Mutating a two-helix minibinder against a HicB-like antitoxin

The target is a HicB-like antitoxin domain-containing protein from a Gammaproteobacteria bacterium, and the sequence used may be just one domain of it.

Target: MTNYVRLPIALYRGADLNSEYDVTIPDLPNCSTSGETLERALENAKEAALLRMEEIIFCGRTFPELLPIEEHLDNPDYENCSSWAEIDVDISGLKKLRAGKN

Starting binder, 68 residues: SEEEEEEAREQYEEQKREIREQYEKAIAYFAALFKSGGLSEAEKRQLKKQRLEQLRQLSEKMRALAAQ

A model of the two together, with the target as the first chain:
Amino acid sequence: MTNYVRLPIALYRGADLNSEYDVTIPDLPNCSTSGETLERALENAKEAALLRMEEIIFCGRTFPELLPIEEHLDNPDYENCSSWAEIDVDISGLKKLRAGKN
Amino acid sequence: SEEEEEEAREQYEEQKREIREQYEKAIAYFAALFKSGGLSEAEKRQLKKQRLEQLRQLSEKMRALAAQ
Repeated sequence: MTNYVRLPIALYRGADLNSEYDVTIPDLPNCSTSGETLERALENAKEAALLRMEEIIFCGRTFPELLPIEEHLDNPDYENCSSWAEIDVDISGLKKLRAGKN
Repeated sequence: SEEEEEEAREQYEEQKREIREQYEKAIAYFAALFKSGGLSEAEKRQLKKQRLEQLRQLSEKMRALAAQ
């Protein structure tokens, strides 16, 4: 049984080497974060994604369609990103939350 | 007792509604700030950090409720 989902992310590097990294998660509305290093930004993105998904499920809303990275590459909202990547998010706690809805 | 069980169920549902309202208010608050414009990059990053922290606190409340 898999407990992970893979989410595409748009990465933004600031104007100079001391700028923070920004991350946006296209499949999750209003889900973006930052970090002082790439590693911290990716860690924060995994947490932000999980917390956002928990909120969606707890509030009883329809879970968004998760799309492959190719579906986002030509979206003008992300045309200025520095690169695309993927994160794996542990959703074992979300499966318990969904099971309790029944 | 049956009365105690019903009171607990009602309290659970009330707390659940309160946490849902807090989630909705938090998301709407930050969405409005980002939409308004005029924020520096540093201000945007600070708001992202505040949003993450508030969602952590709400997740803790939600999980504590579910554990009852």

The site includes a helical face of the target carrying E47, L51, R52, E54, E55, F58 and C59, with L97 nearby. Beside it lie strand and loop residues E20, D22, N30 and S32 to S34. All structures and outcomes are computed rather than measured, with each effect taken from comparing predicted interfaces. Mutations always refer to the binder, and the starting design is the first running best.

1. K16A+L52N+L55F+A66V. On helix 1, K16 rests against target F58. On helix 2, L52 lies on target N44, E47 and A48, L55 meets target L51, and A66 has no steady partner. Summary for predicted binding: upward, and this candidate becomes the running best. F55 spreads across target L51, R52 and E55, V66 reaches target L97, and binder I27 now meets target E55. A16 and N52 only graze the surface. The added nonpolar contact plausibly outweighs these losses and some lost backbone hydrogen bonds, though no single mutation can be credited.

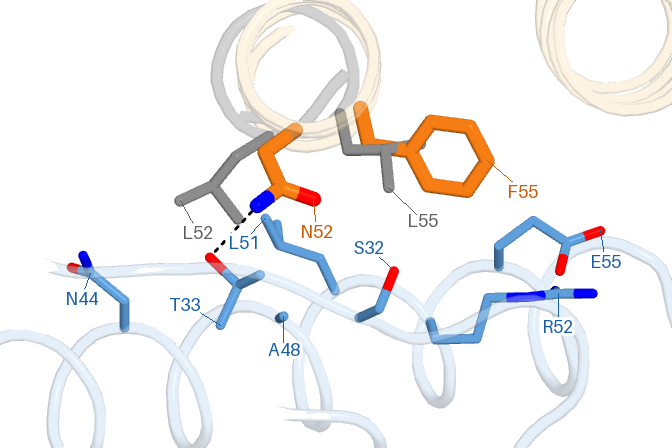
L52N and L55F near target A48, L51, R52 and E55, with old side chains gray, new ones orange and target residues blue. These views use one predicted model apiece and draw its polar contacts as dashes; the text counts only contacts that most of the models share.

2. R51L+F55R+R56V+Q68H. On helix 2, R51 hydrogen-bonds to target S32 and the N30 backbone, F55 covers target L51, R52 and E55, and R56 forms a salt bridge with target E47. Terminal Q68 is free. Here predicted binding falls sharply. The model cannot place the binder with confidence. Leucine and valine cannot make the arginines' polar bonds, and R55 would bring positive charge near target R52; any of these could contribute.

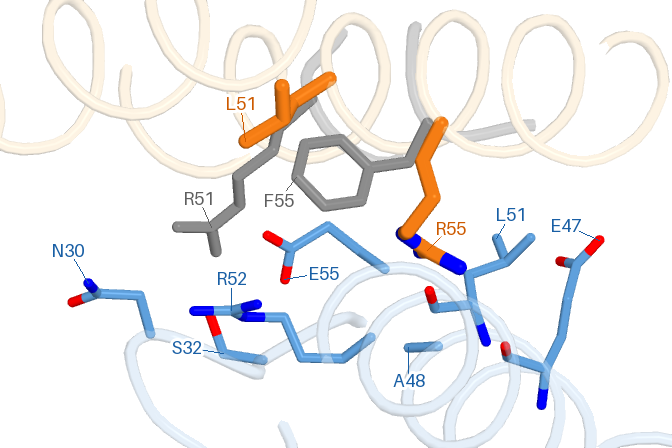
F55R and R51L overlaid on the earlier pose, near target N30, S32, L51 and R52.

3. Y12W+R20L+L65F. On helix 1, Y12 brushes target K101, while R20 lies along target F58 and C59 and hydrogen-bonds to the F58 backbone. L65, on helix 2, has no steady contact. Predicted binding deteriorates. The binder adopts a different pose, with W12 on target L97, G100 and K101, L20 on E54, E55 and F58, and F65 just reaching L97. The lost backbone bond may have helped hold helix 1 in register.

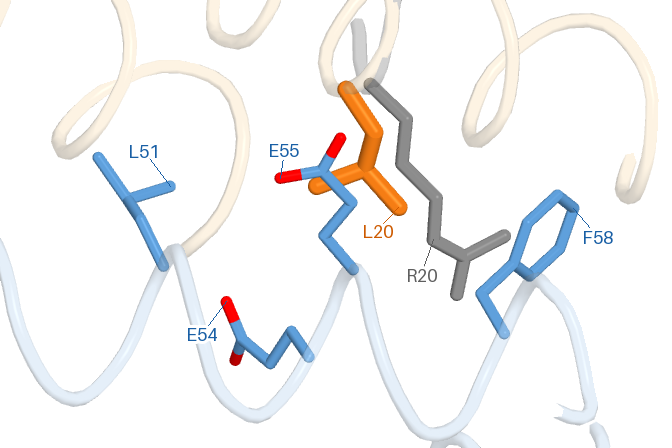
R20L, with the old binder overlaid on the new pose, near target E54, E55 and F58.

4. Y23L+K48H+K49I+N52Y. Y23, on helix 1, covers target E55, F58 and C59. On helix 2, K48 rests on target S32, K49 grazes target E20, and N52 grazes target A48 and L51. Summary for predicted binding: steeply downward. No reliable pose emerges. Losing the broad ring at 23, removing positive charge near an acidic patch and crowding position 52 are all possible causes.

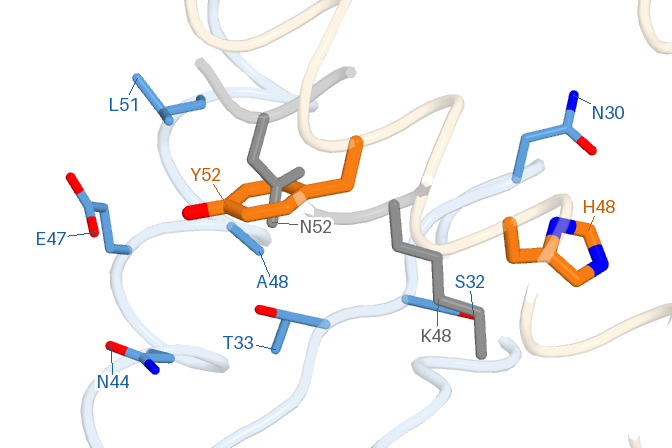
N52Y and K48H near target S32, T33, A48 and L51.

5. Y12R+R20Q+R45N+R63K. Y12 brushes target K101, and R20 holds target F58 and C59. On helix 2, R45 lies against target E20 and pairs with D22, while R63 pairs with target E54. Here predicted binding drops heavily. The placement becomes uncertain. Glutamine and asparagine lack arginine's reach and charge, and lysine lacks its forked bonding tip, so several anchors may weaken together.

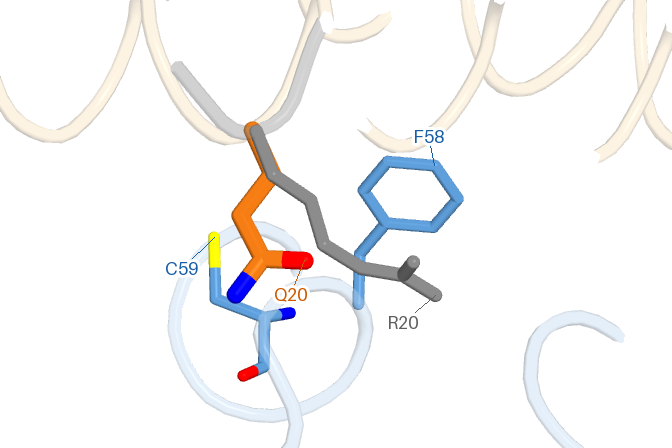
R20Q overlaid on the earlier pose, beside target F58 and C59.

6. R56N+R63H+Q68E. R56 and R63 form salt bridges with target E47 and E54 respectively, and Q68 has no steady partner. Predicted binding deteriorates severely. The model settles on no dependable complex. Asparagine and histidine are shorter and largely neutral, so the likely cost is the charge pairing along the target's acidic helix, which an added glutamate could aggravate.

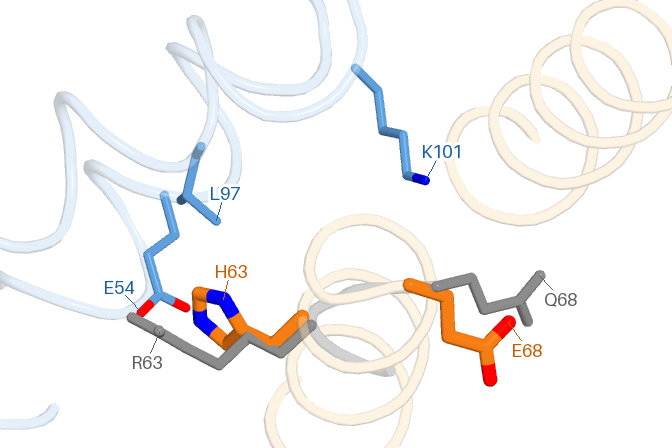
R63H and Q68E overlaid on the earlier pose, near target E54, L97 and K101.

7. I19L+R51Q+F55E+M62Q. I19, on helix 1, touches target F58. R51 bonds to target N30 and S32, F55 covers target L51, R52 and E55, and M62, late in helix 2, sits against target E54, F58 and L97. Summary for predicted binding: downward. L19 and Q62 both keep contact with target F58, but Q51 loses the hydrogen bonds. Binder E55 gains a salt bridge to target R52 while sitting close to the like charge of target E55. That seems a poor exchange for nonpolar packing.

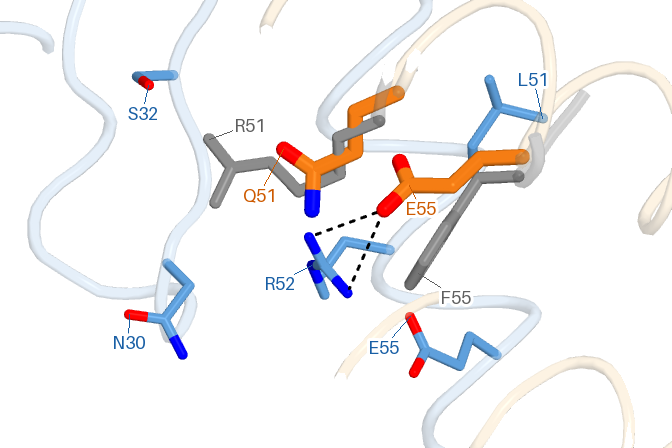
F55E and R51Q near target N30, S32, R52 and E55.

8. K49Y+F55M+M62R. K49 grazes target E20, F55 covers target L51, R52 and E55, and M62 meets target E54, F58 and L97. Here predicted binding holds about steady, and the running best stays. Y49 finds no partner, M55 retains the ring's contacts, and R62 pairs with target E54 while still lying on F58 and L97. Binder R51 and N52 gain bonds to the target S32 backbone. Position 55 appears to need nonpolar bulk, which need not be aromatic.

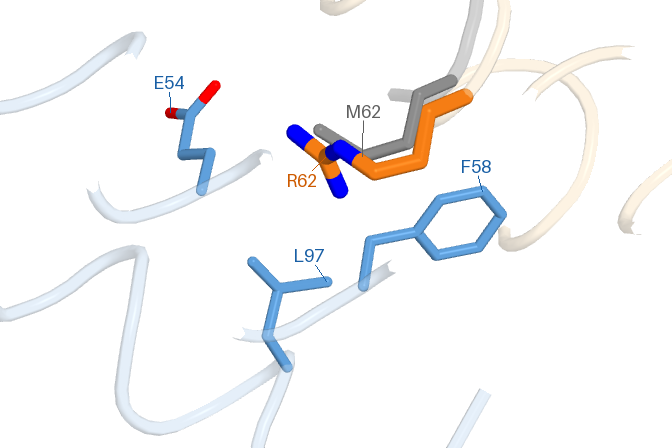
M62R beside target E54, F58 and L97.

9. R45Q+K48R+R51K. R45 contacts target E20 and D22, K48 rests on target S32, and R51 bonds to target N30 and S32. Predicted binding declines. R48 picks up bonds to target D22 and S32, but Q45 makes only glancing contact and K51 keeps just the N30 backbone bond. Binder F55 also slips off target L51 and E55. Shifting the polar bonds to position 48 apparently fails to hold helix 2 as before.

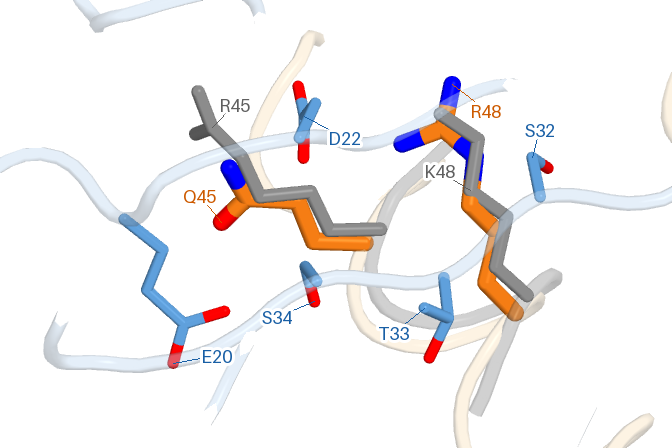
K48R and R45Q near target E20, D22 and S32.

10. E14R+K44R+M62A. E14 on helix 1 and K44 on helix 2 have no steady target contact, while M62 lies against target E54, F58 and L97. Summary for predicted binding: upward, making this candidate the running best. Neither new arginine engages the target, and A62 touches only F58. Binder R45 regains a bond to the target E20 backbone, R56 settles onto target L51, and binder E41 no longer sits close to target D22. A smaller residue at 62 may let helix 2 seat better, or extra positive charge may suit the acidic site; the contacts do not decide between these.

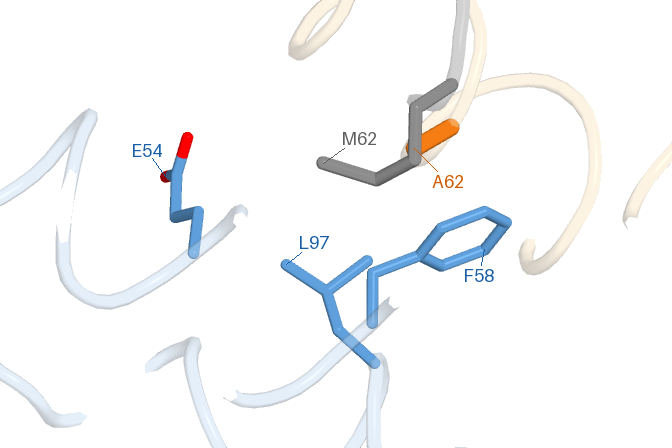
M62A beside target E54, F58 and L97.

11. A31Q+K48I+R51L. A31, on helix 1, has no steady partner. In the new running best, K48 pairs with target D22 and lies on S32 and T33, while R51 bonds to target N30 and S32. Here predicted binding falls a long way. No trustworthy pose is found. Nonpolar side chains at 48 and 51 would leave this polar strand edge without its bonding partners, a likely cause.

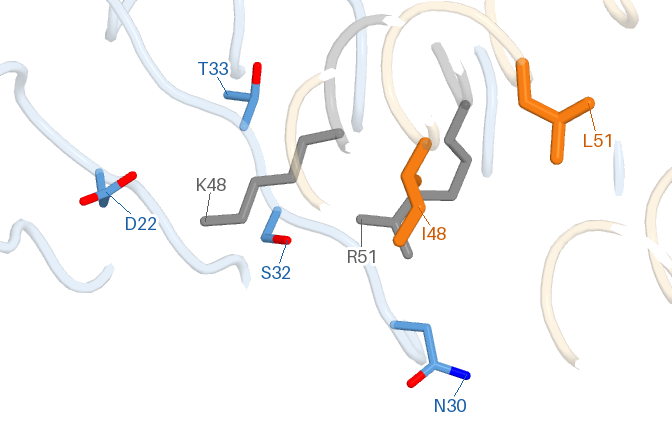
K48I and R51L overlaid on the earlier pose, near target D22, N30, S32 and T33.

12. A16Y+R20I+R56H+R63H. A16 grazes target F58, and R20 holds target F58 and C59. R56 pairs with target E47 and rests on L51, and R63 pairs with target E54. Predicted binding deteriorates drastically. The binder has no well-defined placement. Losing both glutamate partners again looks costly, although the missing backbone bond at 20 or a crowding tyrosine at 16 could share the blame.

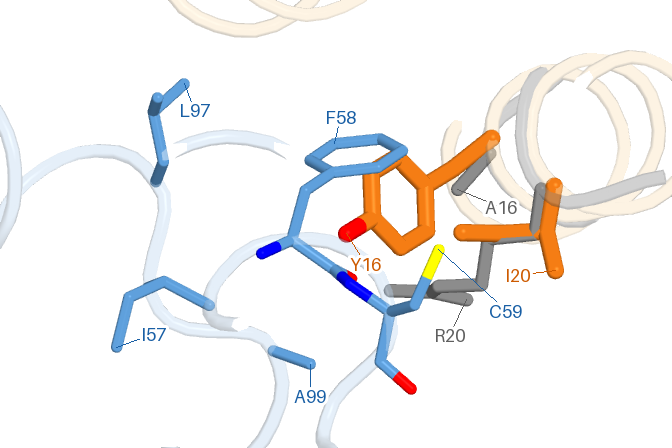
R20I and A16Y overlaid on the earlier pose, near target F58, C59 and L97.

13. R20K+K35S+K48I. R20 lies on target F58 and C59 and bonds to the F58 backbone. K35, on helix 1, is free, and K48 contacts target D22, S32 and T33. Summary for predicted binding: essentially level, so the running best is kept. K20 preserves the packing without the hydrogen bond, S35 stays free, and I48 touches only target S32. Binder N52 gains a bond to the S32 backbone, while R45 loses some contacts. A long, positive side chain seems sufficient at 20. Since K48I is tolerated here, suspicion in candidate 11 shifts toward R51L.

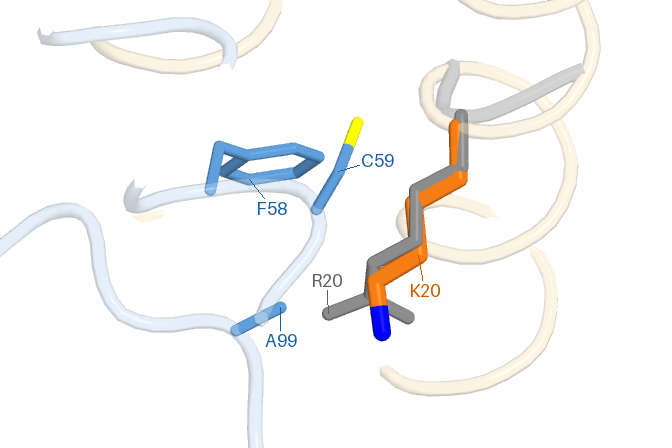
R20K beside target F58, C59 and A99.

14. K48I+Q50E+R51L. K48 contacts target D22, S32 and T33, Q50 on helix 2 has no steady partner, and R51 bonds to target N30 and S32. Here predicted binding drops steeply. The model again offers no credible pose. Every candidate carrying R51L has fared this way, which points to the lost hydrogen bonds, although the mutation is never tested alone.

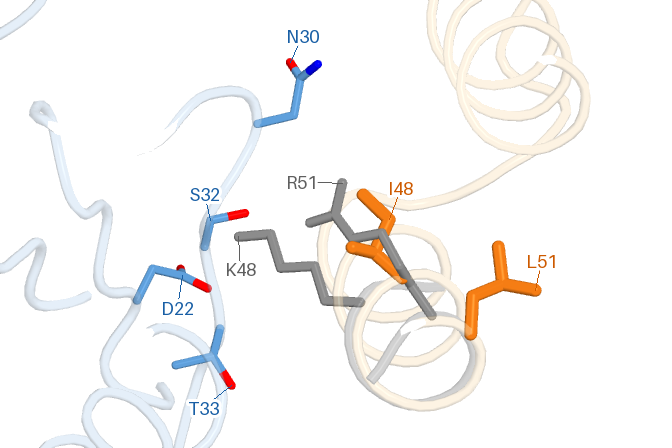
K48I and R51L overlaid on the earlier pose, near target D22, N30, S32 and T33.

15. R20K+Y23W+R56Y. R20 holds target F58 and C59, Y23 covers target E55, F58 and C59, and R56 contacts target E47 and L51. Predicted binding weakens. K20 keeps its packing, W23 trades target C59 for E54, and Y56 stays on target L51 without the salt bridge. Binder F55 loses target E55. With R20K tolerated earlier, the larger ring at 23 or the lost charge at 56 is the likelier cause.

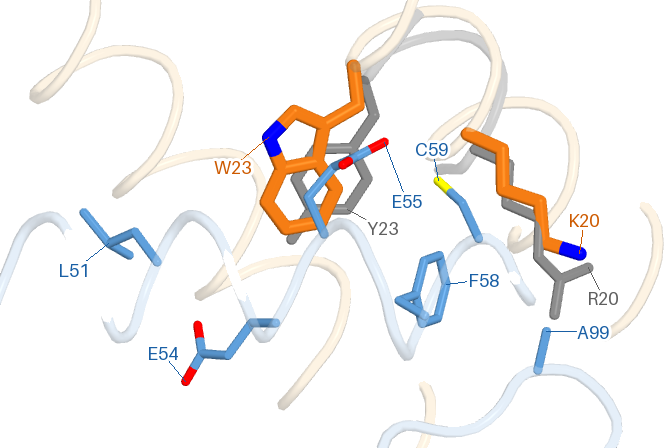
Y23W and R20K near target E54, E55, F58 and C59.

16. R20K+A31Q+S59G. R20 holds target F58 and C59, A31 is free, and S59, on helix 2, hydrogen-bonds to target E54. Summary for predicted binding: little change, and the running best stands. K20 again keeps its packing, Q31 reaches target N30, and G59 only skims target E54. Binder N52 and V66 gain contacts while Y23 and F55 lose some, so the changes may cancel. The serine's bond looks dispensable, and tolerance of A31Q further implicates R51L in candidate 11.

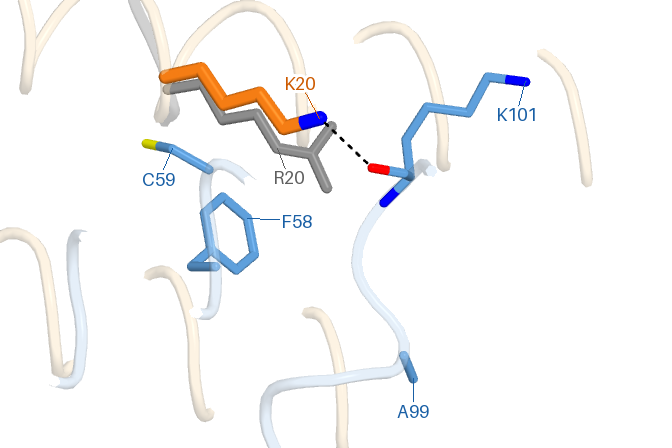
R20K beside target F58, C59, A99 and K101.

17. R20G+R51N+F55H+R56N. R20 holds target F58 and C59, R51 bonds to target N30 and S32, F55 covers target L51 and E55, and R56 contacts target E47 and L51. Here predicted binding falls greatly. The complex cannot be modelled with confidence. Glycine removes a side chain, the asparagines probably fall short of their partners, and histidine makes the central contact more polar, so the damage is likely shared.

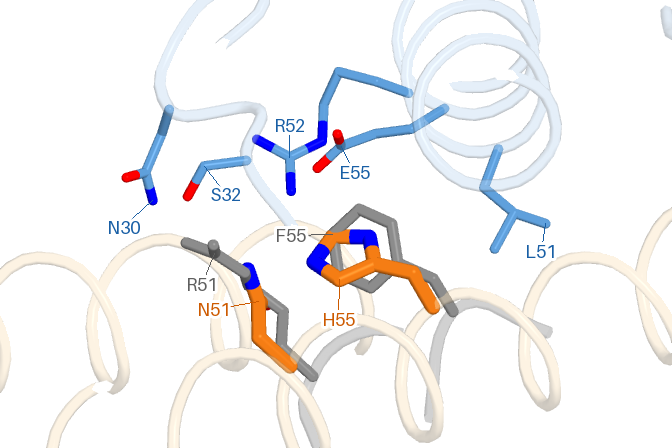
F55H and R51N near target N30, S32, L51 and E55.

The best design overall is candidate 10, which carries E14R+K16A+K44R+L52N+L55F+M62A+A66V. Its interface is modelled with confidence, and it is predicted to bind better than the starting design.

Final sequence: SEEEEEEAREQYERQAREIREQYEKAIAYFAALFKSGGLSEAERRQLKKQRNEQFRQLSEKARALVAQ

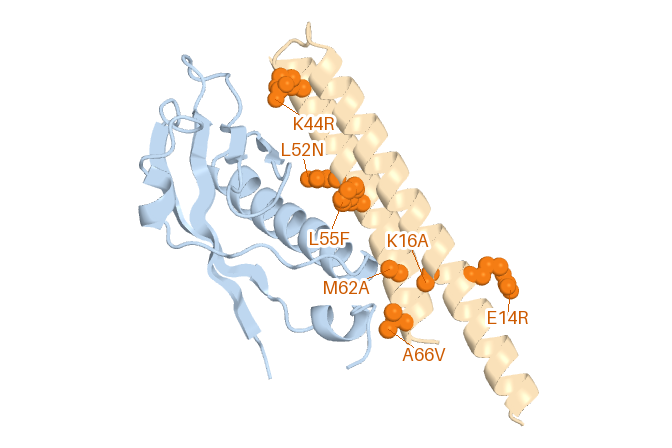
The final complex, with the target pale blue, the binder pale orange and side chains that differ from the start as orange spheres.

The predictions favor a binder that covers the target's nonpolar patches and surrounds them with long, positive side chains. On helix 1, I19, R20 and Y23 gather around target F58, with lysine acceptable at 20 and tyrosine preferred at 23. On helix 2, position 55 suits phenylalanine or methionine over target L51, while A62 and V66 meet target F58 and L97 respectively.

Arginine is favored at 51 for target N30 and S32, at 45 for E20 and D22, at 56 for E47, and at 63 for E54. Every candidate replacing one of these is predicted to bind less well, though always alongside other mutations. Binder positions 48, 49, 59 and 62 appear more forgiving. The predictions argue against shortening or neutralizing those arginines, placing a polar or charged residue at 55, or putting a short or nonpolar side chain at 20.